# A nanobody against a TonB C-terminal domain

The target is a TonB C-terminal domain-containing protein from unclassified Elusimicrobiota.

Target sequence: MGNRRILKRVSPVSPDWVATRSLDLTVTVRFQVLPDGRVKPGAVIQKTSGFPDIDTRAIKALSQWRFQPVEAKAGAAEVWGRVTFRFTS

Starting nanobody, numbered sequentially along the chain: QVQLVESGGGLVQTGGSLRLSCAASGRTSSTKIIGWFRQAPGKEREFVSSIILELGIQFYANSVKGRFTISRDNAKNTVYLQMNSLKAEDTAVYYCAALRNSYRRFLDSSSYDYWGQGTQVTVSS

Folding the sequences together gives this model.
């Protein structure tokens, strides 16, 4: 997120079955941040891991992130962020 | 022990629209994904779209992105596929399917436990 500071970062927990199956998975998520610093609901999976459990874990982790608040403006352009989460064995 | 029934198929001209419905009944609480697949004559069944029910996360095959929209009505246990800007290559039998095991690849038709009977979509020029 360009010039907005991350105040709270949460990493998803890799489930045991990823290690058991020796997988190396990524999920790329596009998201927006509300003026108060919360992640806006409705984040979009840009690149799926292919597995529902993994994509869900990524979205749930991202939803707990917090960013530096900014002043809300009428008509402000929506700014999109992007993050890739990695799940390894 | 989940039953899925598709409806809303039919004949439509190129550029037209259709809305498919997938009504689910039975023990639906264990379902993680409802997906849409399609199969044209002589072709393999291919992934079209899916929704992860817990968070409403949507996925689309590249061939349908921007034209198709998946949505759900929790009160009716129904998932919809709104198909706009239809093309001849969209002609196929459309199936909805339910996936229970979130540890399987959801783009793979073999991951899905329950299937509907299919509804025909025919796009004519």
């Amino acid at each position: 997120m360009g010039n907005r500071r991350i105040l709270k970062r949460v990493s998803p927990v890799s489930p045991d079955w990823v290690a058991t199956r020796s997988l190396d998975l990524t999920v790329t998520v596009r998201f927006q941040v509300l003026p108060d610093g919360r992640v806006k609901p409705g984040a979009v999976i840009q690149k799926t891991s292919g597995f529902p459990d993994i994509d869900t874990r990524a979205i749930k982790a991202l939803s707990q992130w917090r960013f530096q608040p900014v002043e809300a403006k009428a008509g402000a352009a929506e700014v999109w962020g992007r993050v890739t989460f990695r799940f390894t064995s | 022990q989940v039953q899925l029934v598709e409806s809303g198929g039919g004949l439509v001209q190129t550029g037209g629209s259709l809305r498919l419905s997938c009504a689910a009944s039975g023990r639906t609480s264990s379902t993680k994904i409802i997906g849409w697949f399609r199969q044209a004559p002589g072709k393999e069944r291919e992934f079209v779209s899916s929704i992860i029910l817990e968070l409403g996360i949507q996925f689309y095959a590249n061939s349908v992105k921007g034209r198709f929209t998946i949505s759900r009505d929790n009160a009716k246990n129904t998932v919809y596929l709104q198909m706009n800007s239809l093309k001849a290559e969209d002609t196929a039998v459309y199936y909805c399917a339910a996936l229970r095991n979130s540890y399987r690849r959801f783009l793979d038709s073999s991951s899905y436990d329950y299937w509907g009977q299919g509804t025909q979509v025919t796009v004519s020029s």

All structures and binding effects described here are inferred by computation, and none has been measured.

## Contacts along the target's helix and the loop before it

The first step makes two edits to the binder, L55Y in CDR2 and F106Q in CDR3, and predicted affinity falls sharply. L55 lies along the target's helix, against T56, I59 and K60, whereas tyrosine misses I59. F106 covers the target's T48, G50, F51 and P52. Glutamine keeps the backbone hydrogen bond to G50 and the contact with P52, and adds hydrogen bonds to the target's T48 and D55, but leaves F51. The new polar bonds apparently cannot repay the lost nonpolar contact, though the cost cannot be divided between the edits. The starting sequence remains the working design.

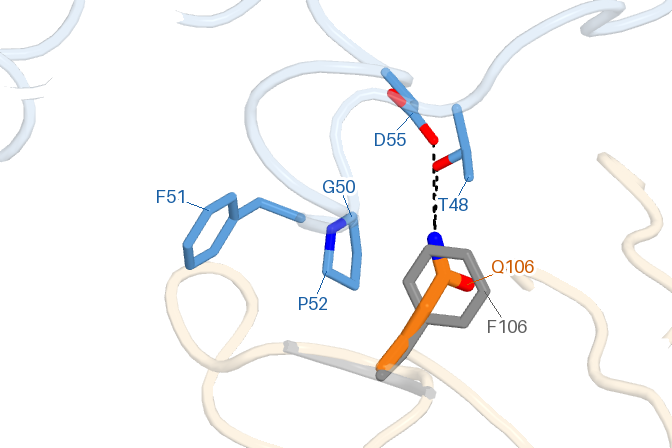
F106Q beside the target's T48, G50, F51, P52 and D55, with the old side chain gray, the new one orange and target residues blue. In every panel, a dashed line is a polar contact in that particular model; the text goes by what most predictions agree on, which may be fewer bonds.

Next come F59I in CDR2 and R104K and F106K in CDR3. The combination is inferior by the score and is dropped. At binder position 59, isoleucine keeps the target's I45 and T48 but no longer reaches D55. The binder's K104 finds the target's W17 and the backbone of R21, where R104 only grazes G50, F51 and P52. Lysine at 106 retains just F51, forfeiting even the backbone bond to G50, which makes it a plausible source of the loss.

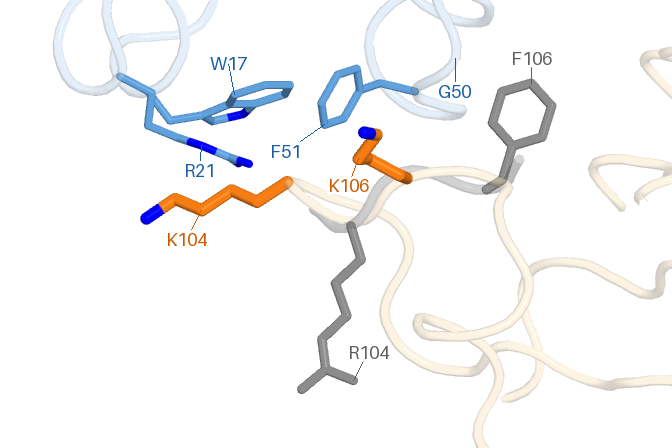
F106K and R104K near the target's W17, R21, G50 and F51, with the old binder laid onto the new pose.

With S102P alone, predicted affinity rises, and the proline enters the working design. Both residues rest against the target's D53 and share a backbone hydrogen bond with it, so the contacts do not explain the gain. Proline restricts backbone rotation and may help hold CDR3 in a suitable shape.

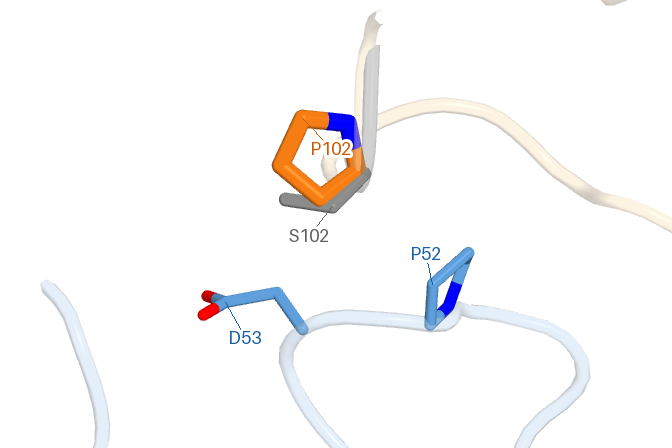
S102P beside the target's P52 and D53.

The CDR2 edit I57Y is predicted to be deleterious. The binder's I57 sits against two target isoleucines, I45 on a strand and I59 on the helix. Tyrosine keeps both and also reaches the target's A43, hydrogen bonding to its backbone. Despite the extra contact, a compact aliphatic side chain seems to suit this greasy spot better than a long ring with a polar tip. I57 stays.

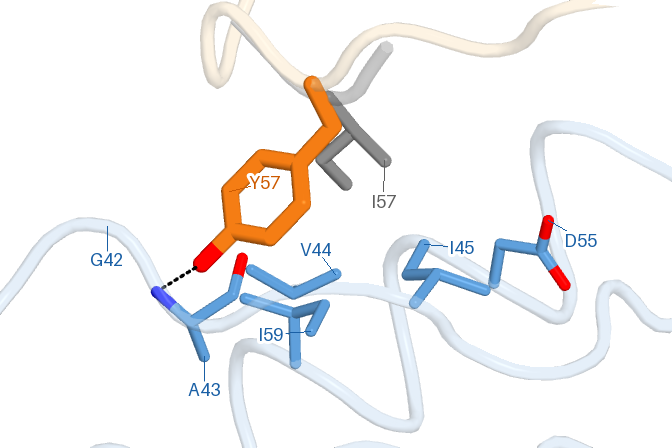
I57Y among the target's A43, I45, D55 and I59.

## CDR3 around the target's D53 and W17

Two tyrosines are introduced together, P102Y and R105Y, and predicted affinity falls. The binder's Y102 preserves the interactions with the target's D53 and spreads onto P52 and T56. Y105 adds the target's G50 to the F51 contact that arginine already makes. The contacts only grow, so they offer no clear reason for the decline, and neither edit is kept.

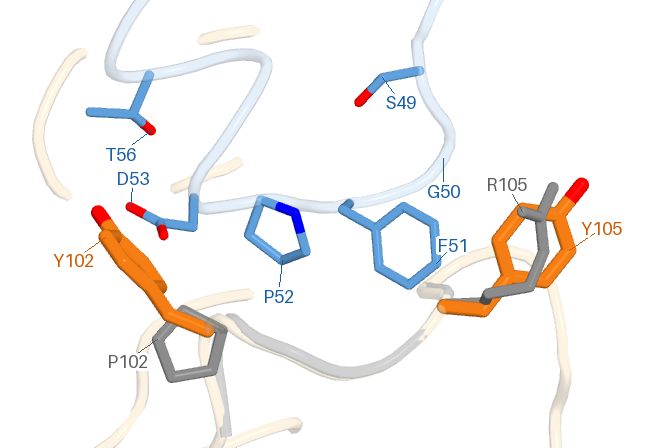
P102Y and R105Y near the target's G50, F51, P52, D53 and T56.

The pair Y103R and L107K is superior by the score and joins the working design. Like the tyrosine it replaces, the binder's R103 lies against the target's W17 and makes a backbone hydrogen bond with R21, although it gives up the contact with D53. Arginine's flat, positive end can interact favorably with a tryptophan ring, which may be the advantage here. The binder's K107 merely brushes the target's T48, while leucine had no lasting contact.

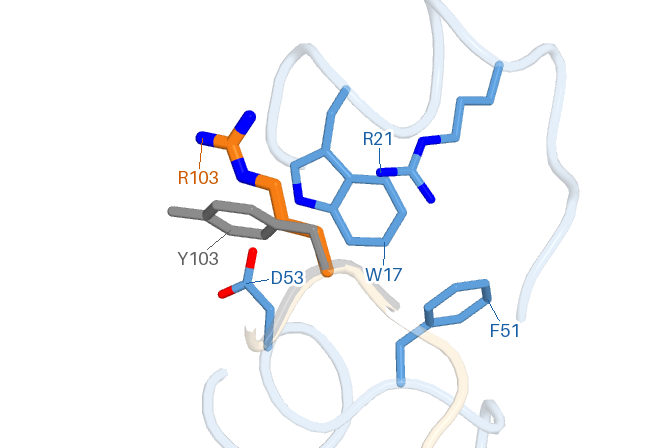
Y103R with the target's W17, R21, F51 and D53.

## The target's D55 and P52

The following step combines S29D and I33L in CDR1 with F59H in CDR2. Predicted affinity rises, and all three are carried forward. Binder position 29 stays clear of the target, and L33 meets the target's P52 as isoleucine did. The clearest change is at 59, where phenylalanine's contact with the target's I45 and T48 gives way to a hydrogen bond from histidine to the target's D55. Nearby, the binder's I57 picks up the target's T56, while its L55 trades T56 for K60. Giving the aspartate a polar partner is an attractive explanation, but F59H is not tested alone.

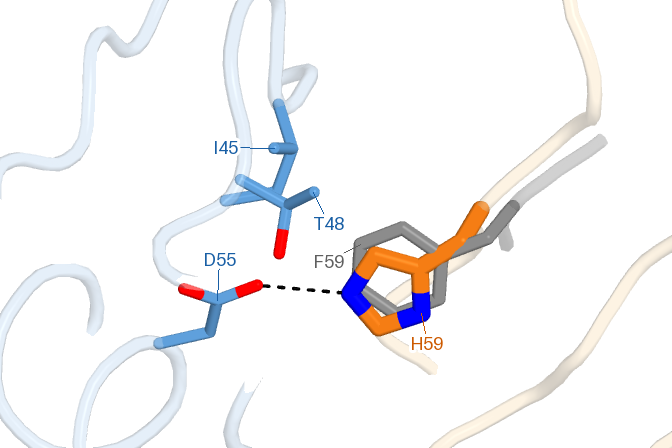
F59H near the target's I45, T48 and D55.

The reversion P102S is predicted to be neutral. Serine keeps the backbone bond and contact with the target's D53 and also touches P52. Proline's earlier advantage therefore does not reappear, and may depend on the residues around it. The working design retains P102.

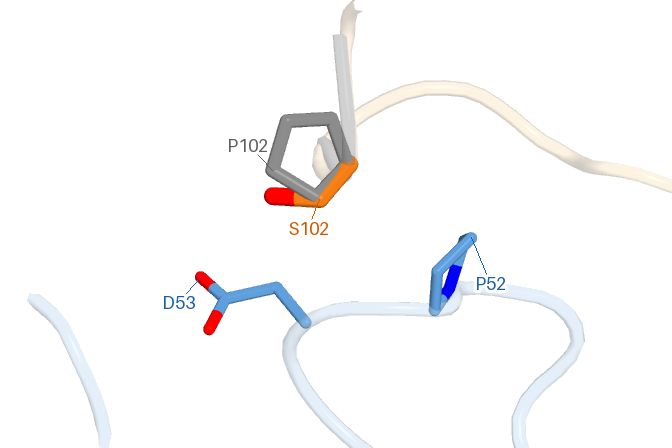
P102S next to the target's P52 and D53.

When P102K is paired with R105P, predicted affinity is essentially unchanged, and neither is adopted. The binder's K102 adds a salt bridge to the existing interactions with the target's D53, and P105 touches the target's F51 as arginine does. An exposed salt bridge competes with water and may be worth little, or the two edits may offset each other.

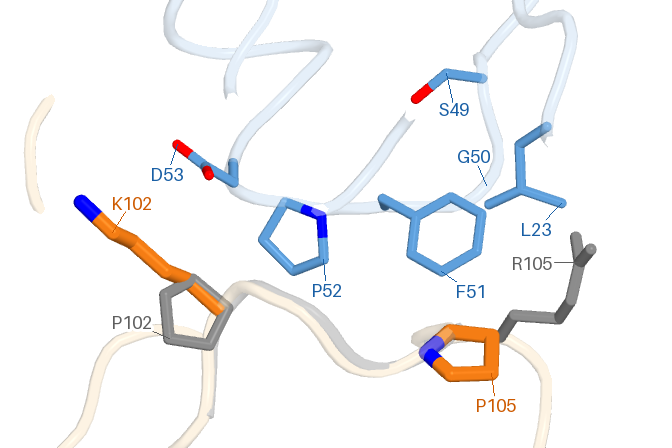
P102K and R105P near the target's F51, P52 and D53.

L33H together with L99F, in CDR3, is inferior by the score. Both binder leucines touch the target's P52, as do both replacements, and the binder's P102 now joins them. No partner is lost, so any explanation is tentative: rigid rings, one of them polar, may fit around the target's proline less well than leucines do. The leucines remain.

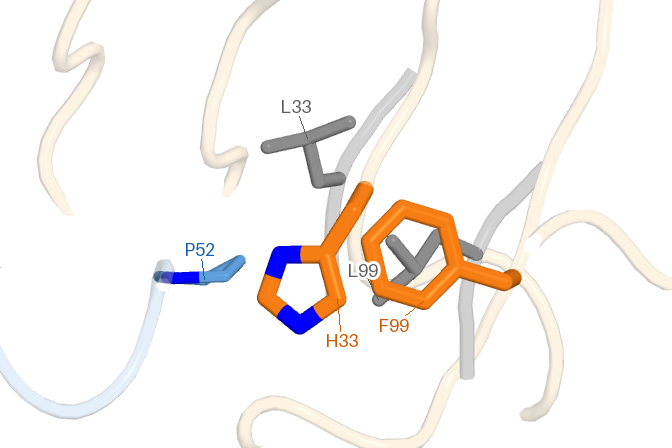
L33H and L99F around the target's P52.

The edits H59K and R103W are predicted to be deleterious as a pair and are set aside. The binder's K59 forms a salt bridge with the target's D55 and lies against I45 and T48, while the binder's I57 loses the target's T56. W103 preserves the contact with the target's W17 and the backbone bond to R21. Either a charged partner for D55 is less suitable than histidine, or W17 is better served by arginine than by another ring, or both.

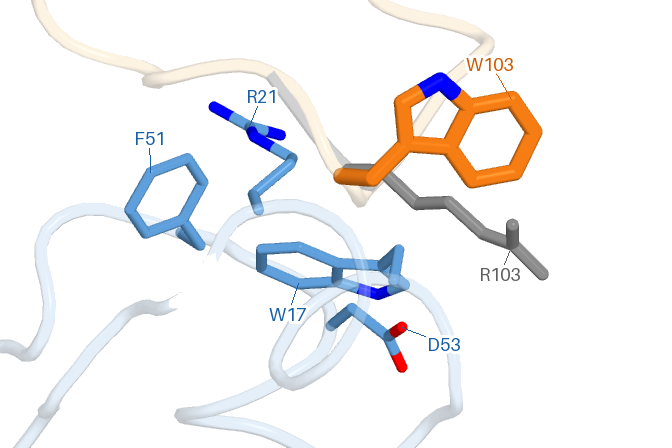
R103W beside the target's W17, R21, F51 and D53.

## The nonpolar center and its surroundings

With L55G, R103L and F106W, predicted affinity falls steeply, and the working design stands. Glycine has no side chain, so binder position 55 lets go of the target's I59 and K60. L103 holds the target's W17 and R21 and touches D53. W106 keeps all of phenylalanine's contacts and adds hydrogen bonds to the target's T48 and the G50 backbone. Uncovering the helix is the most visible loss, although the missing arginine or the bulk of tryptophan could contribute.

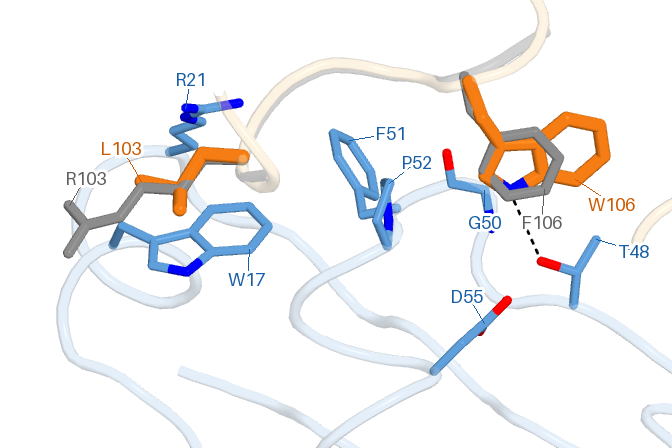
F106W and R103L near the target's W17, R21, T48, G50, F51, P52 and D55.

The CDR3 pair L99V and R104G is far inferior by the score and is discarded. The shorter valine no longer holds the target's P52, and glycine, like arginine at 104, has only glancing contacts. The effects spread: the binder's P102 shifts onto the target's P52 and loses D53, backbone bond included. The target's T56 passes from the binder's I57 to its L55, and the binder's H59 gains the target's T48. A smaller side chain at 99 and a more flexible backbone at 104 may together unsettle the loop.

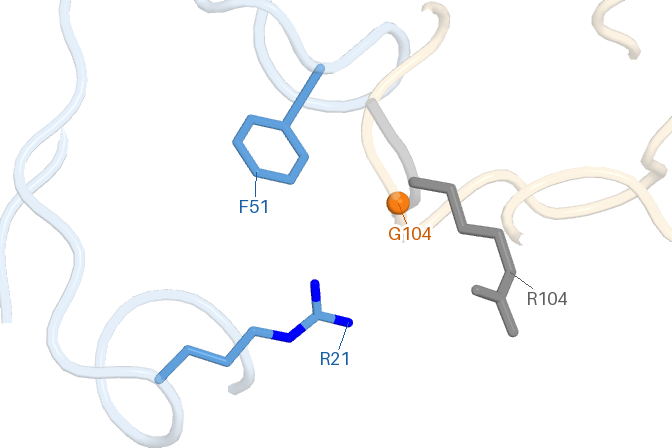
R104G near the target's R21 and F51.

D29S, Q58K and N101D are predicted to be neutral in combination and are not retained. Binder positions 29 and 101 make no persistent contact before or after, and 58 only skims the target's I45. The binder's P102 gains the target's P52, and its R103 comes close to the like-charged R21 of the target. These peripheral positions seem tolerant, and the result hints that S29D contributed little earlier.

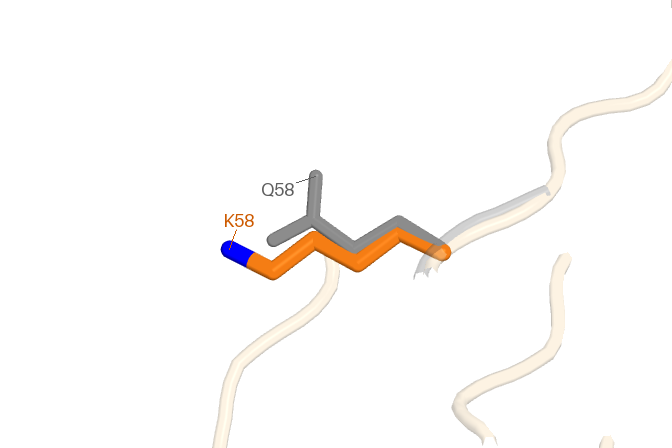
Q58K, with no target residue close enough to be drawn.

R105Y returns, this time alone, and predicted affinity holds steady. Tyrosine again extends the contact from the target's F51 to G50, and the binder's H59 gains the target's T48. This points to P102Y as the likelier cause of the earlier loss with two tyrosines, though the working design has changed since then. R105 stays.

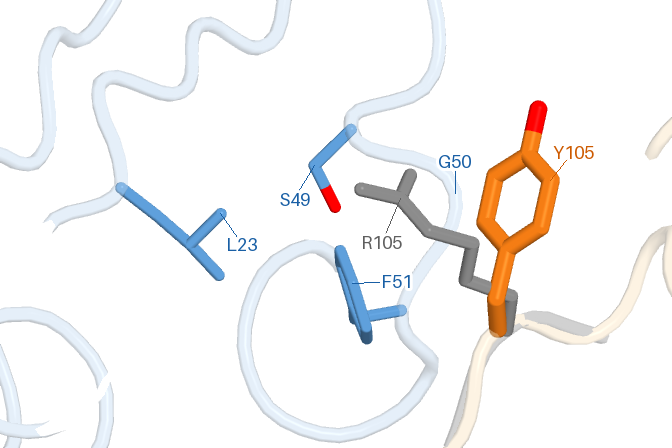
R105Y beside the target's L23, S49, G50 and F51.

The set I52P, L55Y and L99V is predicted to be strongly deleterious and is rejected. The binder's I52, in CDR2, and its L99 both touch the target's P52, and neither replacement does. Y55 again takes the target's T56 and K60 but misses I59. Other CDR2 interactions fail as well: the salt bridge from the binder's E54 to the target's K60, the hydrogen bond from its H59 to the target's D55, and the contact of its I57 with the target's T56. Proline may distort CDR2, but L55Y and L99V have each appeared in another large loss, so no single edit can be blamed.

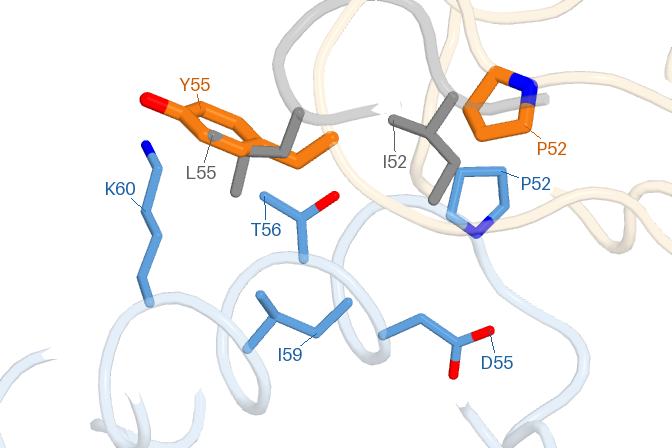
L55Y and I52P near the target's P52, D55, T56, I59 and K60.

The reversion K107L leaves predicted affinity about where it is, and K107 is kept. Only a faint touch on the target's T48 disappears. Since the lysine seems dispensable, the gain from the step that introduced it probably belongs to Y103R.

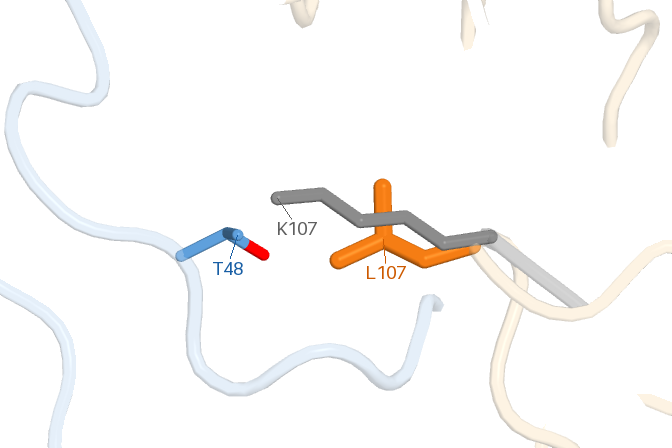
K107L near the target's T48.

## The interface as a whole

The best design overall is the one reached in the seventh step, carrying S29D, I33L, F59H, S102P, Y103R and L107K. It is far superior to the starting nanobody by the score, and its interface is modelled with confidence.

Final sequence: QVQLVESGGGLVQTGGSLRLSCAASGRTDSTKLIGWFRQAPGKEREFVSSIILELGIQHYANSVKGRFTISRDNAKNTVYLQMNSLKAEDTAVYYCAALRNPRRRFKDSSSYDYWGQGTQVTVSS

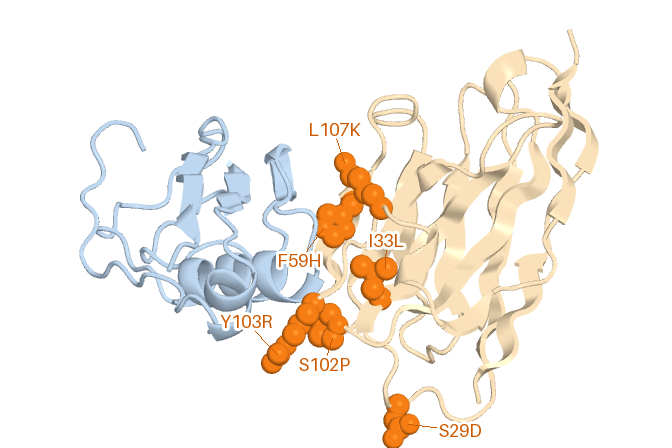
The final complex, with the target pale blue, the binder pale orange and the side chains that differ from the start shown as orange spheres.

The predictions favor a nonpolar center built on the start of the target's helix and the loop before it. The binder's L33, I52 and L99 surround the target's P52, while its F106 covers T48 through the G50–P52 stretch and bonds to the G50 backbone. Further along, the binder's L55 and I57 supply medium-sized aliphatic side chains for the target's I45, T56, I59 and K60.

Around that center, the predictions favor histidine at binder position 59 facing the target's D55, and arginine at 103 against the target's W17. The binder's E54 pairs with the target's K60 in the best design, though it is never varied. Position 102 bonds to the target's D53 through its backbone and accepts proline or serine. Positions 105 and 107, and probably 29, 58 and 101, leave room for variation.

The predictions disfavor tyrosine at binder position 57. They also caution, on evidence from combined edits, against shrinking 55 or 99, placing rings at 33, 55, 99 or 102, replacing F106, and putting proline at 52 or glycine at 104. Extra hydrogen bonds and salt bridges repeatedly fail to raise predicted affinity, so the favored approach is to preserve the nonpolar fit and the backbone bonds before adding polar contacts.